The target is glucosamine 6-phosphate N-acetyltransferase from Rhabditomorpha, an enzyme of amino sugar metabolism. Its binding site combines a β-strand, a neighboring helix and nearby loops.

Target sequence: MPLLQPHVESILKSAGSSGKSLFDASVLTSEVLGNVPEGLAVRPLHIADFDKGYLDLLSQLTTVGPVTREQFNERFLVMQHTQPTAYYVVVIEDESSQKVVGSATLVIEWKFIHSASCRGRVEDVVIDANMRGKKLGALLNRILVALAKNIGGFLKLL

The starting design is an 88-residue minibinder: DNTVPTDDVLDALAYKGPKIDLDLPKGIASIEFEYKGREFMLQASTEAILSDEMDFENDLKLYYVDEGEISAKEAARIIREIIADHNQ

Predicted structure:
């Protein structure tokens, strides 16, 4: 009996089409995104990105190994439902090919030390080899630093 | 002068697998990386990282991890060399 499967489907269904994104896309404001090159879209990782070459892109960075759709979906769900939000995987989609051509991750680490501080890490930056020379690495780094700055500003208001 | 284009810095360092470590409440970014056998740490405010240009006098600092802060002039020279190597 695949008891785990019904729970996974229930969670994915509650996230529905509005939950296709790893995190709430509204945090990627125009100020955070800045000037995105024409023909490219910067957005949260989508569950459908398994079919848009996401894992092939990551393999240009490091070893990925065989990852099934079920494994991808389960990891996506774990990250998506972590509270408070701690995983901001952002991708660049090439609108002409509808493939993912860039990715970077911001991870948030909540701490008790240093007066209940909060750390961010920008990591796993990869740009498809055929997209080099367009400063897309800088674009992703800037966007995630801008997002992190906004998260830090929100924390100071609390 | 000791300024560098921010996007060139961020792009050159992105492809070496560095991590940007962020203190979110303080708005401070730190990037550790290796170059020509030496370990460095670049530190700047998040505001500086989001600007068009960064000035090693006012906006960012470069350190040898083992030895400490590098002068603004030498830091600019090193970072420009890294950018040039990346753009070849």
């Amino acid at each position: 009996m695949p008891l785990l499967q019904p729970h996974v489907e229930s969670i994915l269904k509650s996230a529905g089409s509005s939950g296709k994104s790893l995190f709430d896309a509204s945090v990627l404001t125009s100020e955070v995104l800045g000037n995105v090159p024409e023909g490219l879209a910067v957005r949260p990782l989508h569950i459908a990105d398994f079919d848009k070459g996401y894992l092939d892109l990551l393999s240009q960075l490091t070893t990925v190994g065989p990852v099934t759709r079920e494994q991808f979906n389960e990891r996506f769900l774990v990250m998506q439902h972590t509270q408070p939000t701690a995983y901001y995987v952002v991708v660049i989609e090439d609108e002409s090919s509808q493939k993912v051509v860039g990715s970077a991750t911001l991870v948030i680490e909540w701490k008790f030390i240093h007066s209940a501080s909060c750390r961010g890490r920008v990591e796993d930056v990869v740009i498809d080899a055929n997209m080099r020379g367009k400063k897309l690495g800088a674009l992703l780094n800037r966007i995630l630093v801008a997002l992190a700055k906004n998260i830090g500003g929100f924390l100071k208001l609390l | 002068d000791n300024t560098v284009p921010t996007d060139d810095v961020l792009d050159a360092l992105a492809y070496k697998g560095p991590k940007i470590d962020l203190d979110l409440p303080k708005g401070i970014a730190s990037i550790e990386f290796e170059y020509k056998g030496r370990e460095f740490m670049l530190q700047a405010s998040t505001e500086a990282i989001l600007s068009d240009e960064m000035d090693f006098e006012n906006d960012l600092k470069l350190y040898y991890v083992d030895e400490g802060e590098i002068s603004a002039k030498e830091a600019a020279r090193i970072i420009r060399e890294i950018i040039a190597d990346h753009n070849q």

All structures and binding outcomes here are computational estimates, and none has been measured. Each mutant is compared with the baseline, the best design so far. Substitutions are always in the binder, and residues numbered above 100 always belong to the target.

## Mutant 1

What happens with D7F, A14Q and L24W together?

Predicted binding is much weaker. Originally, D7 and A14 in the first helix rest on target A138 and G137, while loop residue L24 sits among I108, C118, R119 and A148. The mutant cannot be placed reliably, so crowding by the larger side chains is only a guess.

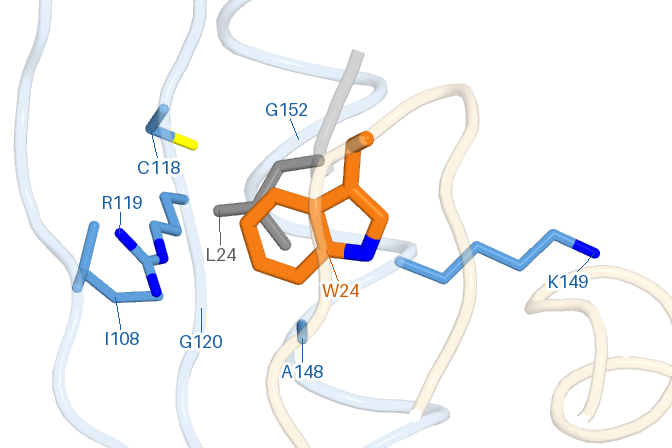
L24W near target I108, C118 and A148, with the old side chain gray, the new one orange and target residues blue. Each close-up shows one of several predicted models, with close polar atoms joined by dashes; the text goes by what most predictions agree on, which may be fewer bonds.

## Mutant 2

How do D21E, G27E and S30T affect binding?

These strand substitutions are predicted to strengthen binding, and all enter the baseline. E27 forms salt bridges with target K149 and K156, where glycine had no lasting contact. Position 21 trades its R119 salt bridge for packing against R121, and position 30 stays off the interface. The new reach at 27 plausibly helps, but it is not tested separately here.

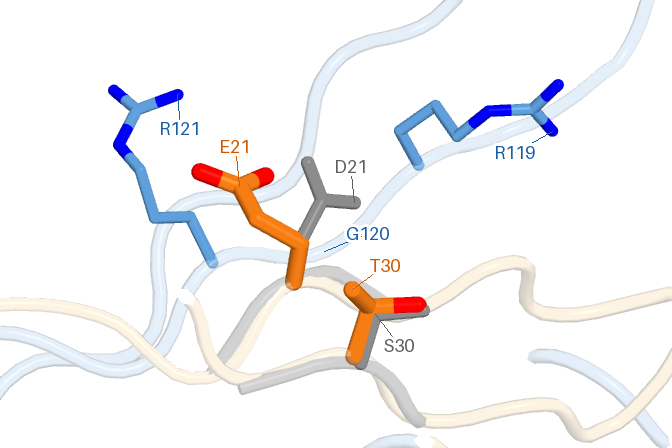
D21E and S30T, with target R119, G120 and R121.

## Mutant 3

What does D23V do?

It is predicted to weaken binding. D23, on the binder's second strand, lies against target R119 and forms a salt bridge with it. Uncharged valine only grazes H114 and C118, and binder L24 also loses R119. Binder E21 picks up a bridge to that arginine, apparently without making up the loss.

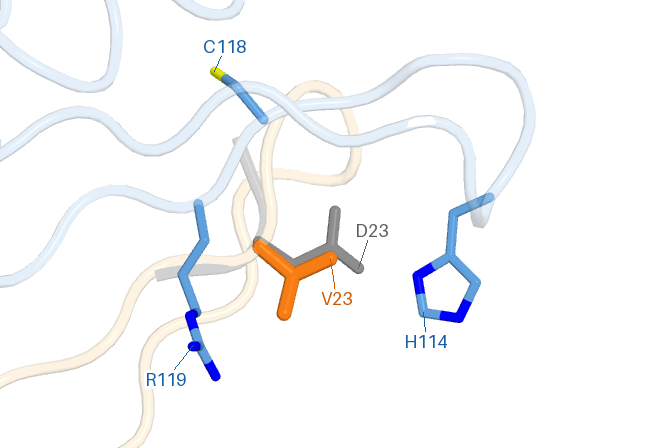
D23V beside target H114, C118 and R119.

## Mutant 4

How does the combination of L22V, P25V and L50W fare?

Predicted binding falls sharply. Strand residue 22 and loop residue 25 keep their backbone hydrogen bonds. In the second helix, L50 covers target R142, V145 and A146, whereas tryptophan leaves V145 and reaches target V32 and G34. Binder E27 also loses its K149 bridge. The large ring may fit poorly, though any of the three changes could contribute.

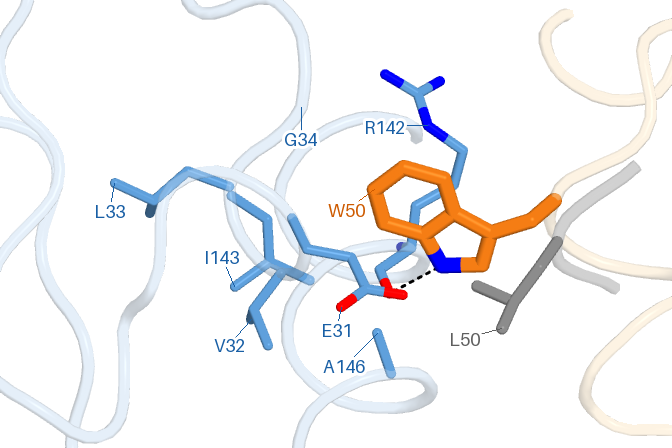
L50W among target V32, G34, R142 and A146.

## Mutant 5

What follows from D11G with Y15Q?

The pair is predicted to weaken binding greatly. In the first helix, D11 touches target K135 and hydrogen-bonds to the backbone of G137 and A138, while Y15 leans on I127. Glycine has no side chain to make those bonds, and glutamine finds no stable partner. Glycine may also loosen the helix.

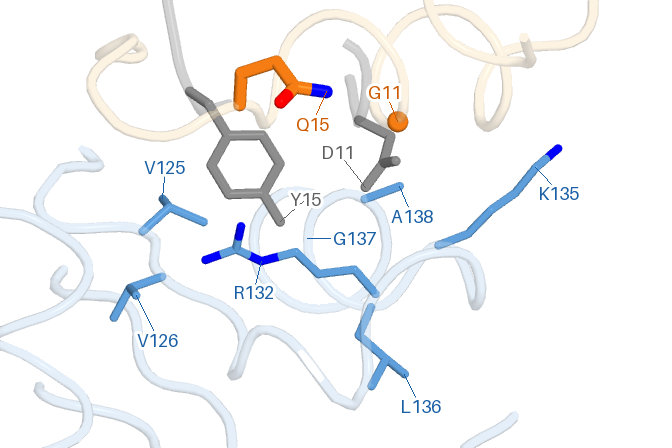
D11G and Y15Q, with target R132, K135, G137 and A138.

## Mutant 6

Where do L24F and E27K leave the design?

Predicted binding is weaker. F24 keeps the backbone hydrogen bond to target C118 and much of leucine's packing. K27, however, loses the salt bridges to K149 and K156. Placing a positive charge near these lysines is a likely cost, although the ring's effect cannot be separated from it.

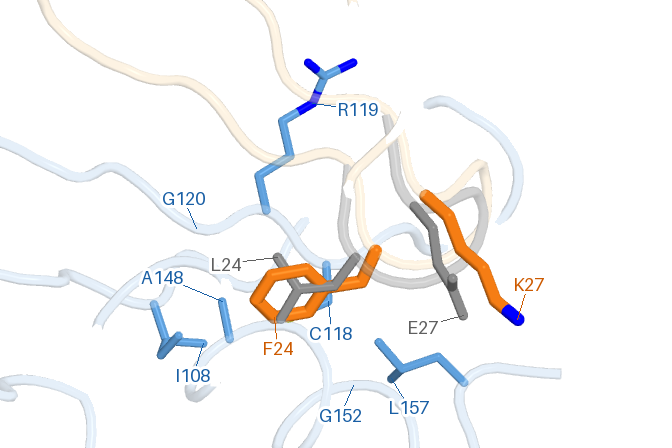
L24F and E27K, with target I108, C118, A148 and G152.

## Mutant 7

What is the effect of D11M, I20Y and I49V?

Together they are predicted to weaken binding. M11 rests against target G137 and A138 but cannot replace aspartate's hydrogen bonds. Y20 keeps the strand pairing with V122 and adds a hydrogen bond to N141, while binder L10 loses its own bond to N141. V49, in the second helix, still touches V145. The polar losses may outweigh the gains, which include a backbone bond from binder K16 to V125.

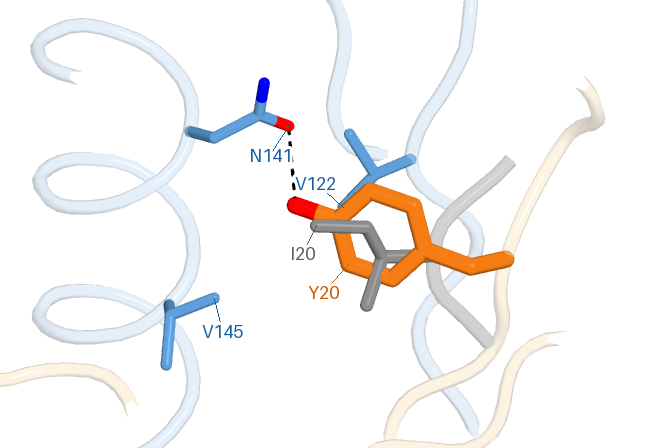
I20Y beside target V122, N141 and V145.

## Mutant 8

How does the design respond to A14N and E21Q?

Its predicted binding weakens. N14 loses alanine's faint contacts with target V125 and N141, and Q21 leaves R121 and only brushes G120. Binder L10 and D11 also lose their hydrogen bonds to the target, suggesting that the first helix sits less well.

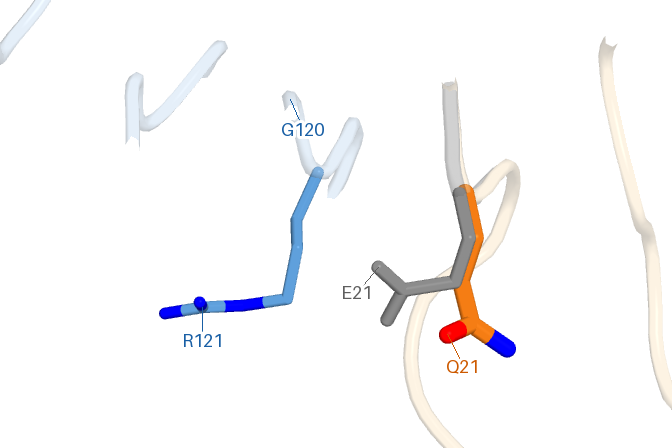
E21Q near target G120 and R121.

## Mutant 9

What comes of D23E?

Predicted binding is weaker. The charge is unchanged, but the longer side chain hydrogen-bonds to target H114 instead of pairing with R119, and binder L24 again loses that arginine. Extra packing by binder P25 does not appear to compensate. Reach seems to matter here as well as charge.

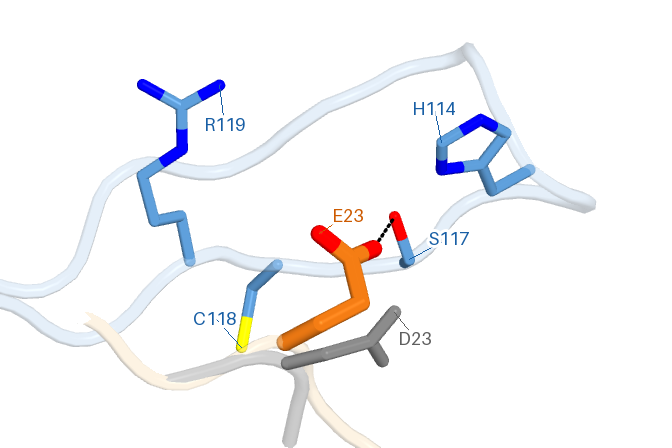
D23E with target H114, S117, C118 and R119.

## Mutant 10

How does Y15K compare with the baseline?

It is predicted to weaken binding. Tyrosine's packing on target I127 gives way to a lysine beside the similarly charged R132, and the hydrogen bonds from binder L10 and D11 disappear. Both repulsion and loss of the ring could unsettle the first helix.

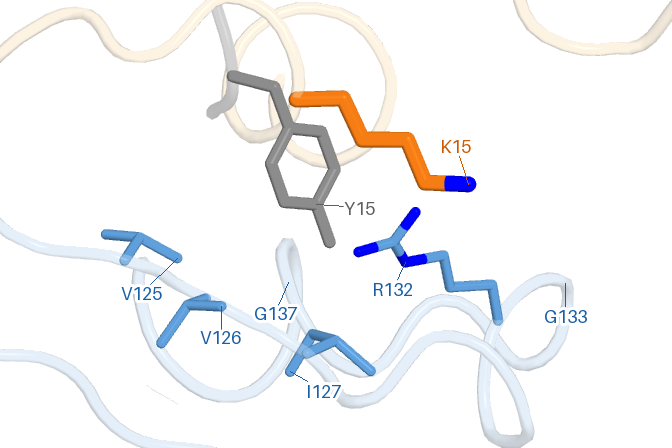
Y15K near target I127 and R132.

## Mutant 11

What does E27Q do to binding?

Predicted binding is about the same, and the baseline keeps E27. Glutamine gives up the salt bridges to target K149 and K156, but lies against K149 and hydrogen-bonds to its backbone. A neutral polar contact can apparently stand in for the charge pairs.

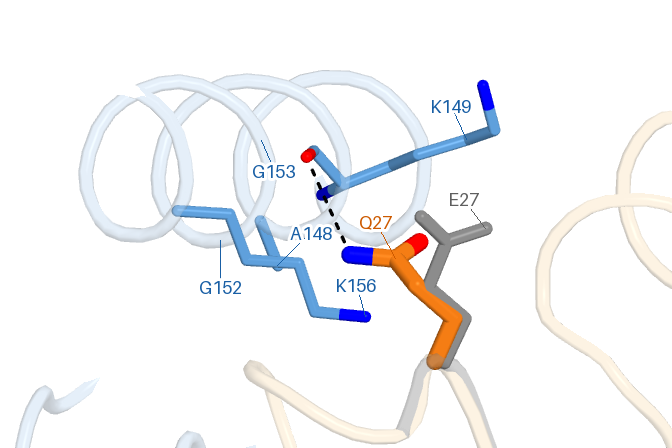
E27Q beside target K149 and K156.

## Mutant 12

What happens with D23F?

This substitution is predicted to weaken binding. The ring lies against target R119 but cannot form a salt bridge, and binder L24 loses contact with R119 even as E21 gains a bridge to it. All three replacements at 23 suggest a preference for a short acidic side chain.

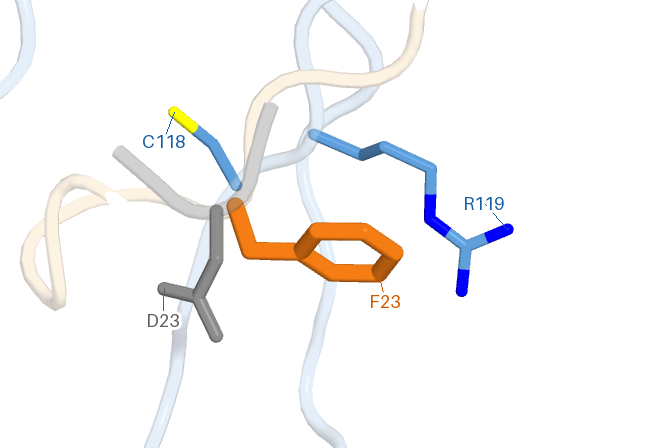
D23F next to target C118 and R119.

## Mutant 13

How do D8E and Y15I perform together?

They give weaker predicted binding. E8, in the first helix, preserves the salt bridge to target K135. I15 fails to hold I127, and binder D11 loses its bond to A138. Position 15 is the likelier cause, which would mean that hydrophobicity alone does not replace tyrosine.

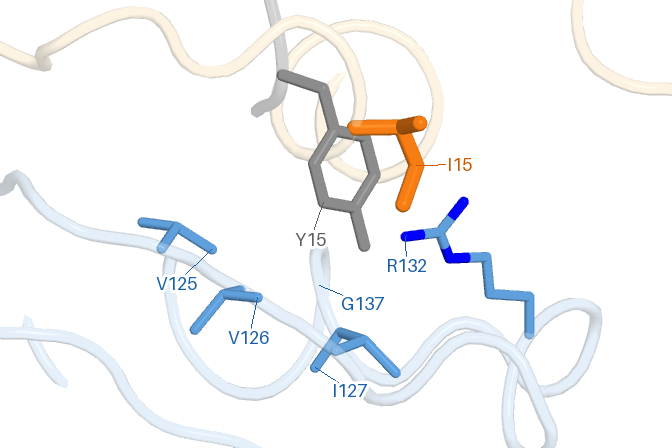
Y15I near target V125, I127 and R132.

## Mutant 14

What is the result of K19M?

Predicted binding is essentially unchanged, so K19 stays. Methionine removes a positive charge from the second strand beside target R121 and contacts both R121 and E123, while binder E21 gains a bridge to R119. These contacts do not explain the lack of improvement.

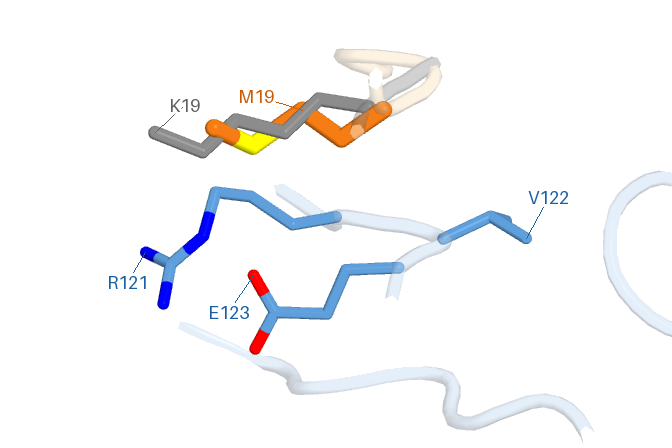
K19M with target R121, V122 and E123.

## Mutant 15

What do P25G and E47D bring?

Predicted binding is stronger, and both join the baseline. G25 keeps the loop's backbone hydrogen bond to target K156. In the second helix, E47 had no lasting contact, but D47 forms a salt bridge with K149, which binder E27 relinquishes. The new pairing or a more flexible loop could be responsible.

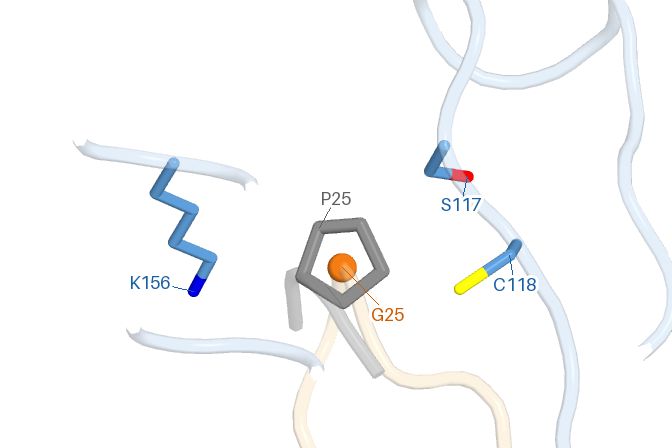
P25G near target S117, C118 and K156.

## Mutant 16

How does a mutant carrying Y15N, L22M and K26R fare?

Binding is predicted to weaken. N15 loses tyrosine's contacts with target I127 and R132, and binder L10 and D11 lose their hydrogen bonds. M22 retains the strand pairing with G120 and adds A148, while loop residue 26 still only skims H114. The pattern resembles Y15K, pointing tentatively to position 15.

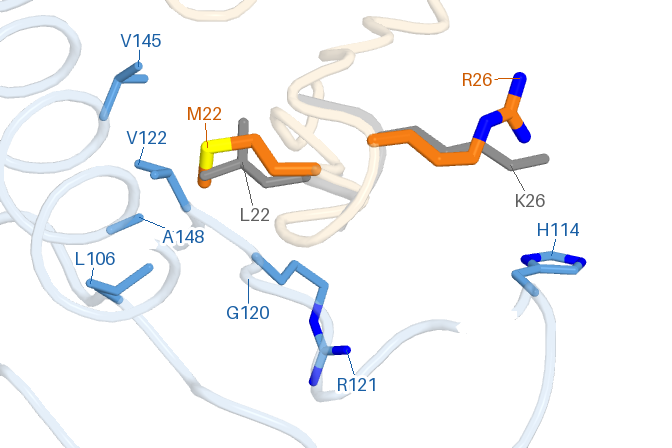
L22M and K26R, with target H114, G120, V145 and A148.

## Mutant 17

What does T46F do?

It is predicted to strengthen binding greatly, and the mutant becomes the baseline. In the second helix, threonine touches only target V145, whereas phenylalanine spans V145, A148 and K149. The ring probably covers this largely nonpolar patch more fully, including the lysine's hydrocarbon stem. Elsewhere, binder E21 gains a bridge to R119 and L22 reaches V122, while L10 and I20 lose contacts with N141.

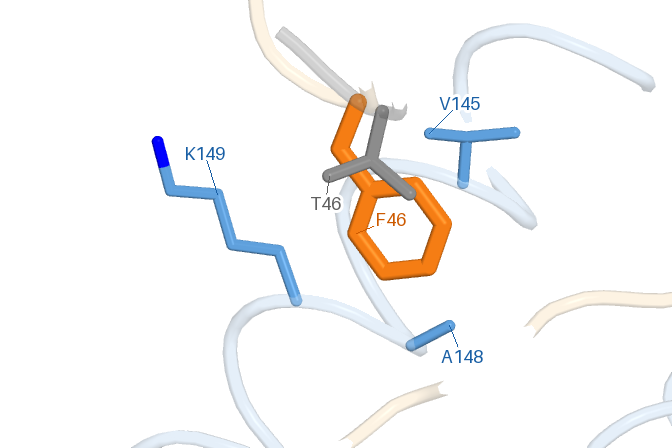
T46F against target V145, A148 and K149.

## Mutant 18

What follows from F46I with L50S?

Predicted binding is far weaker. I46 retains only target K149, and S50 exchanges leucine's packing on R142, V145 and A146 for a backbone hydrogen bond to R142. Both positions leave V145, so lost hydrophobic coverage is a reasonable explanation, though their shares are unknown.

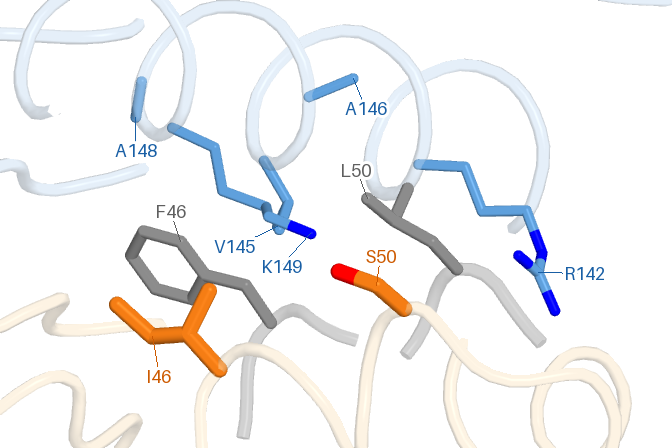
F46I and L50S, with target R142, V145, A146 and K149.

## The resulting design

The best design is mutant 17, which carries D21E, P25G, G27E, S30T, T46F and E47D. Its modelled interface is confident, and its predicted binding is much stronger than the starting design's.

Final sequence: DNTVPTDDVLDALAYKGPKIELDLGKEIATIEFEYKGREFMLQASFDAILSDEMDFENDLKLYYVDEGEISAKEAARIIREIIADHNQ

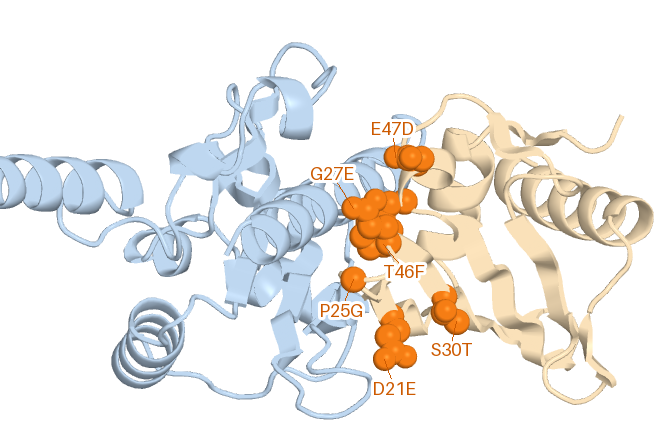
The whole final complex, with the target pale blue, the binder pale orange and side chains that differ from the start as orange spheres.

## What this target wants

The predictions favor a binder whose I20, L22 and L24 pair backbone to backbone with target V122, G120 and C118, with hydrophobic side chains covering the adjacent helix. Binder F46, I49 and L50 gather around target V145, and phenylalanine at 46 gives the clearest gain from a single substitution.

Around this core, they favor acidic partners for the target's basic residues: binder D8 for K135, E21 for R119, D47 for K149 and E27 for K156, although glutamine serves about equally at 27. Aspartate is preferred at 23 over valine, glutamate and phenylalanine, even though its earlier R119 bridge is not among the final contacts. In the first helix, they favor D11 bonding to the target backbone and Y15 against the loop bearing I127 and R132.

The predictions argue against replacing D23 or Y15. With less certainty, because the changes come in groups, they also disfavor removing the carboxylate at 11, lysine at 27, tryptophan at 24 or 50, and smaller side chains at 46 and 50.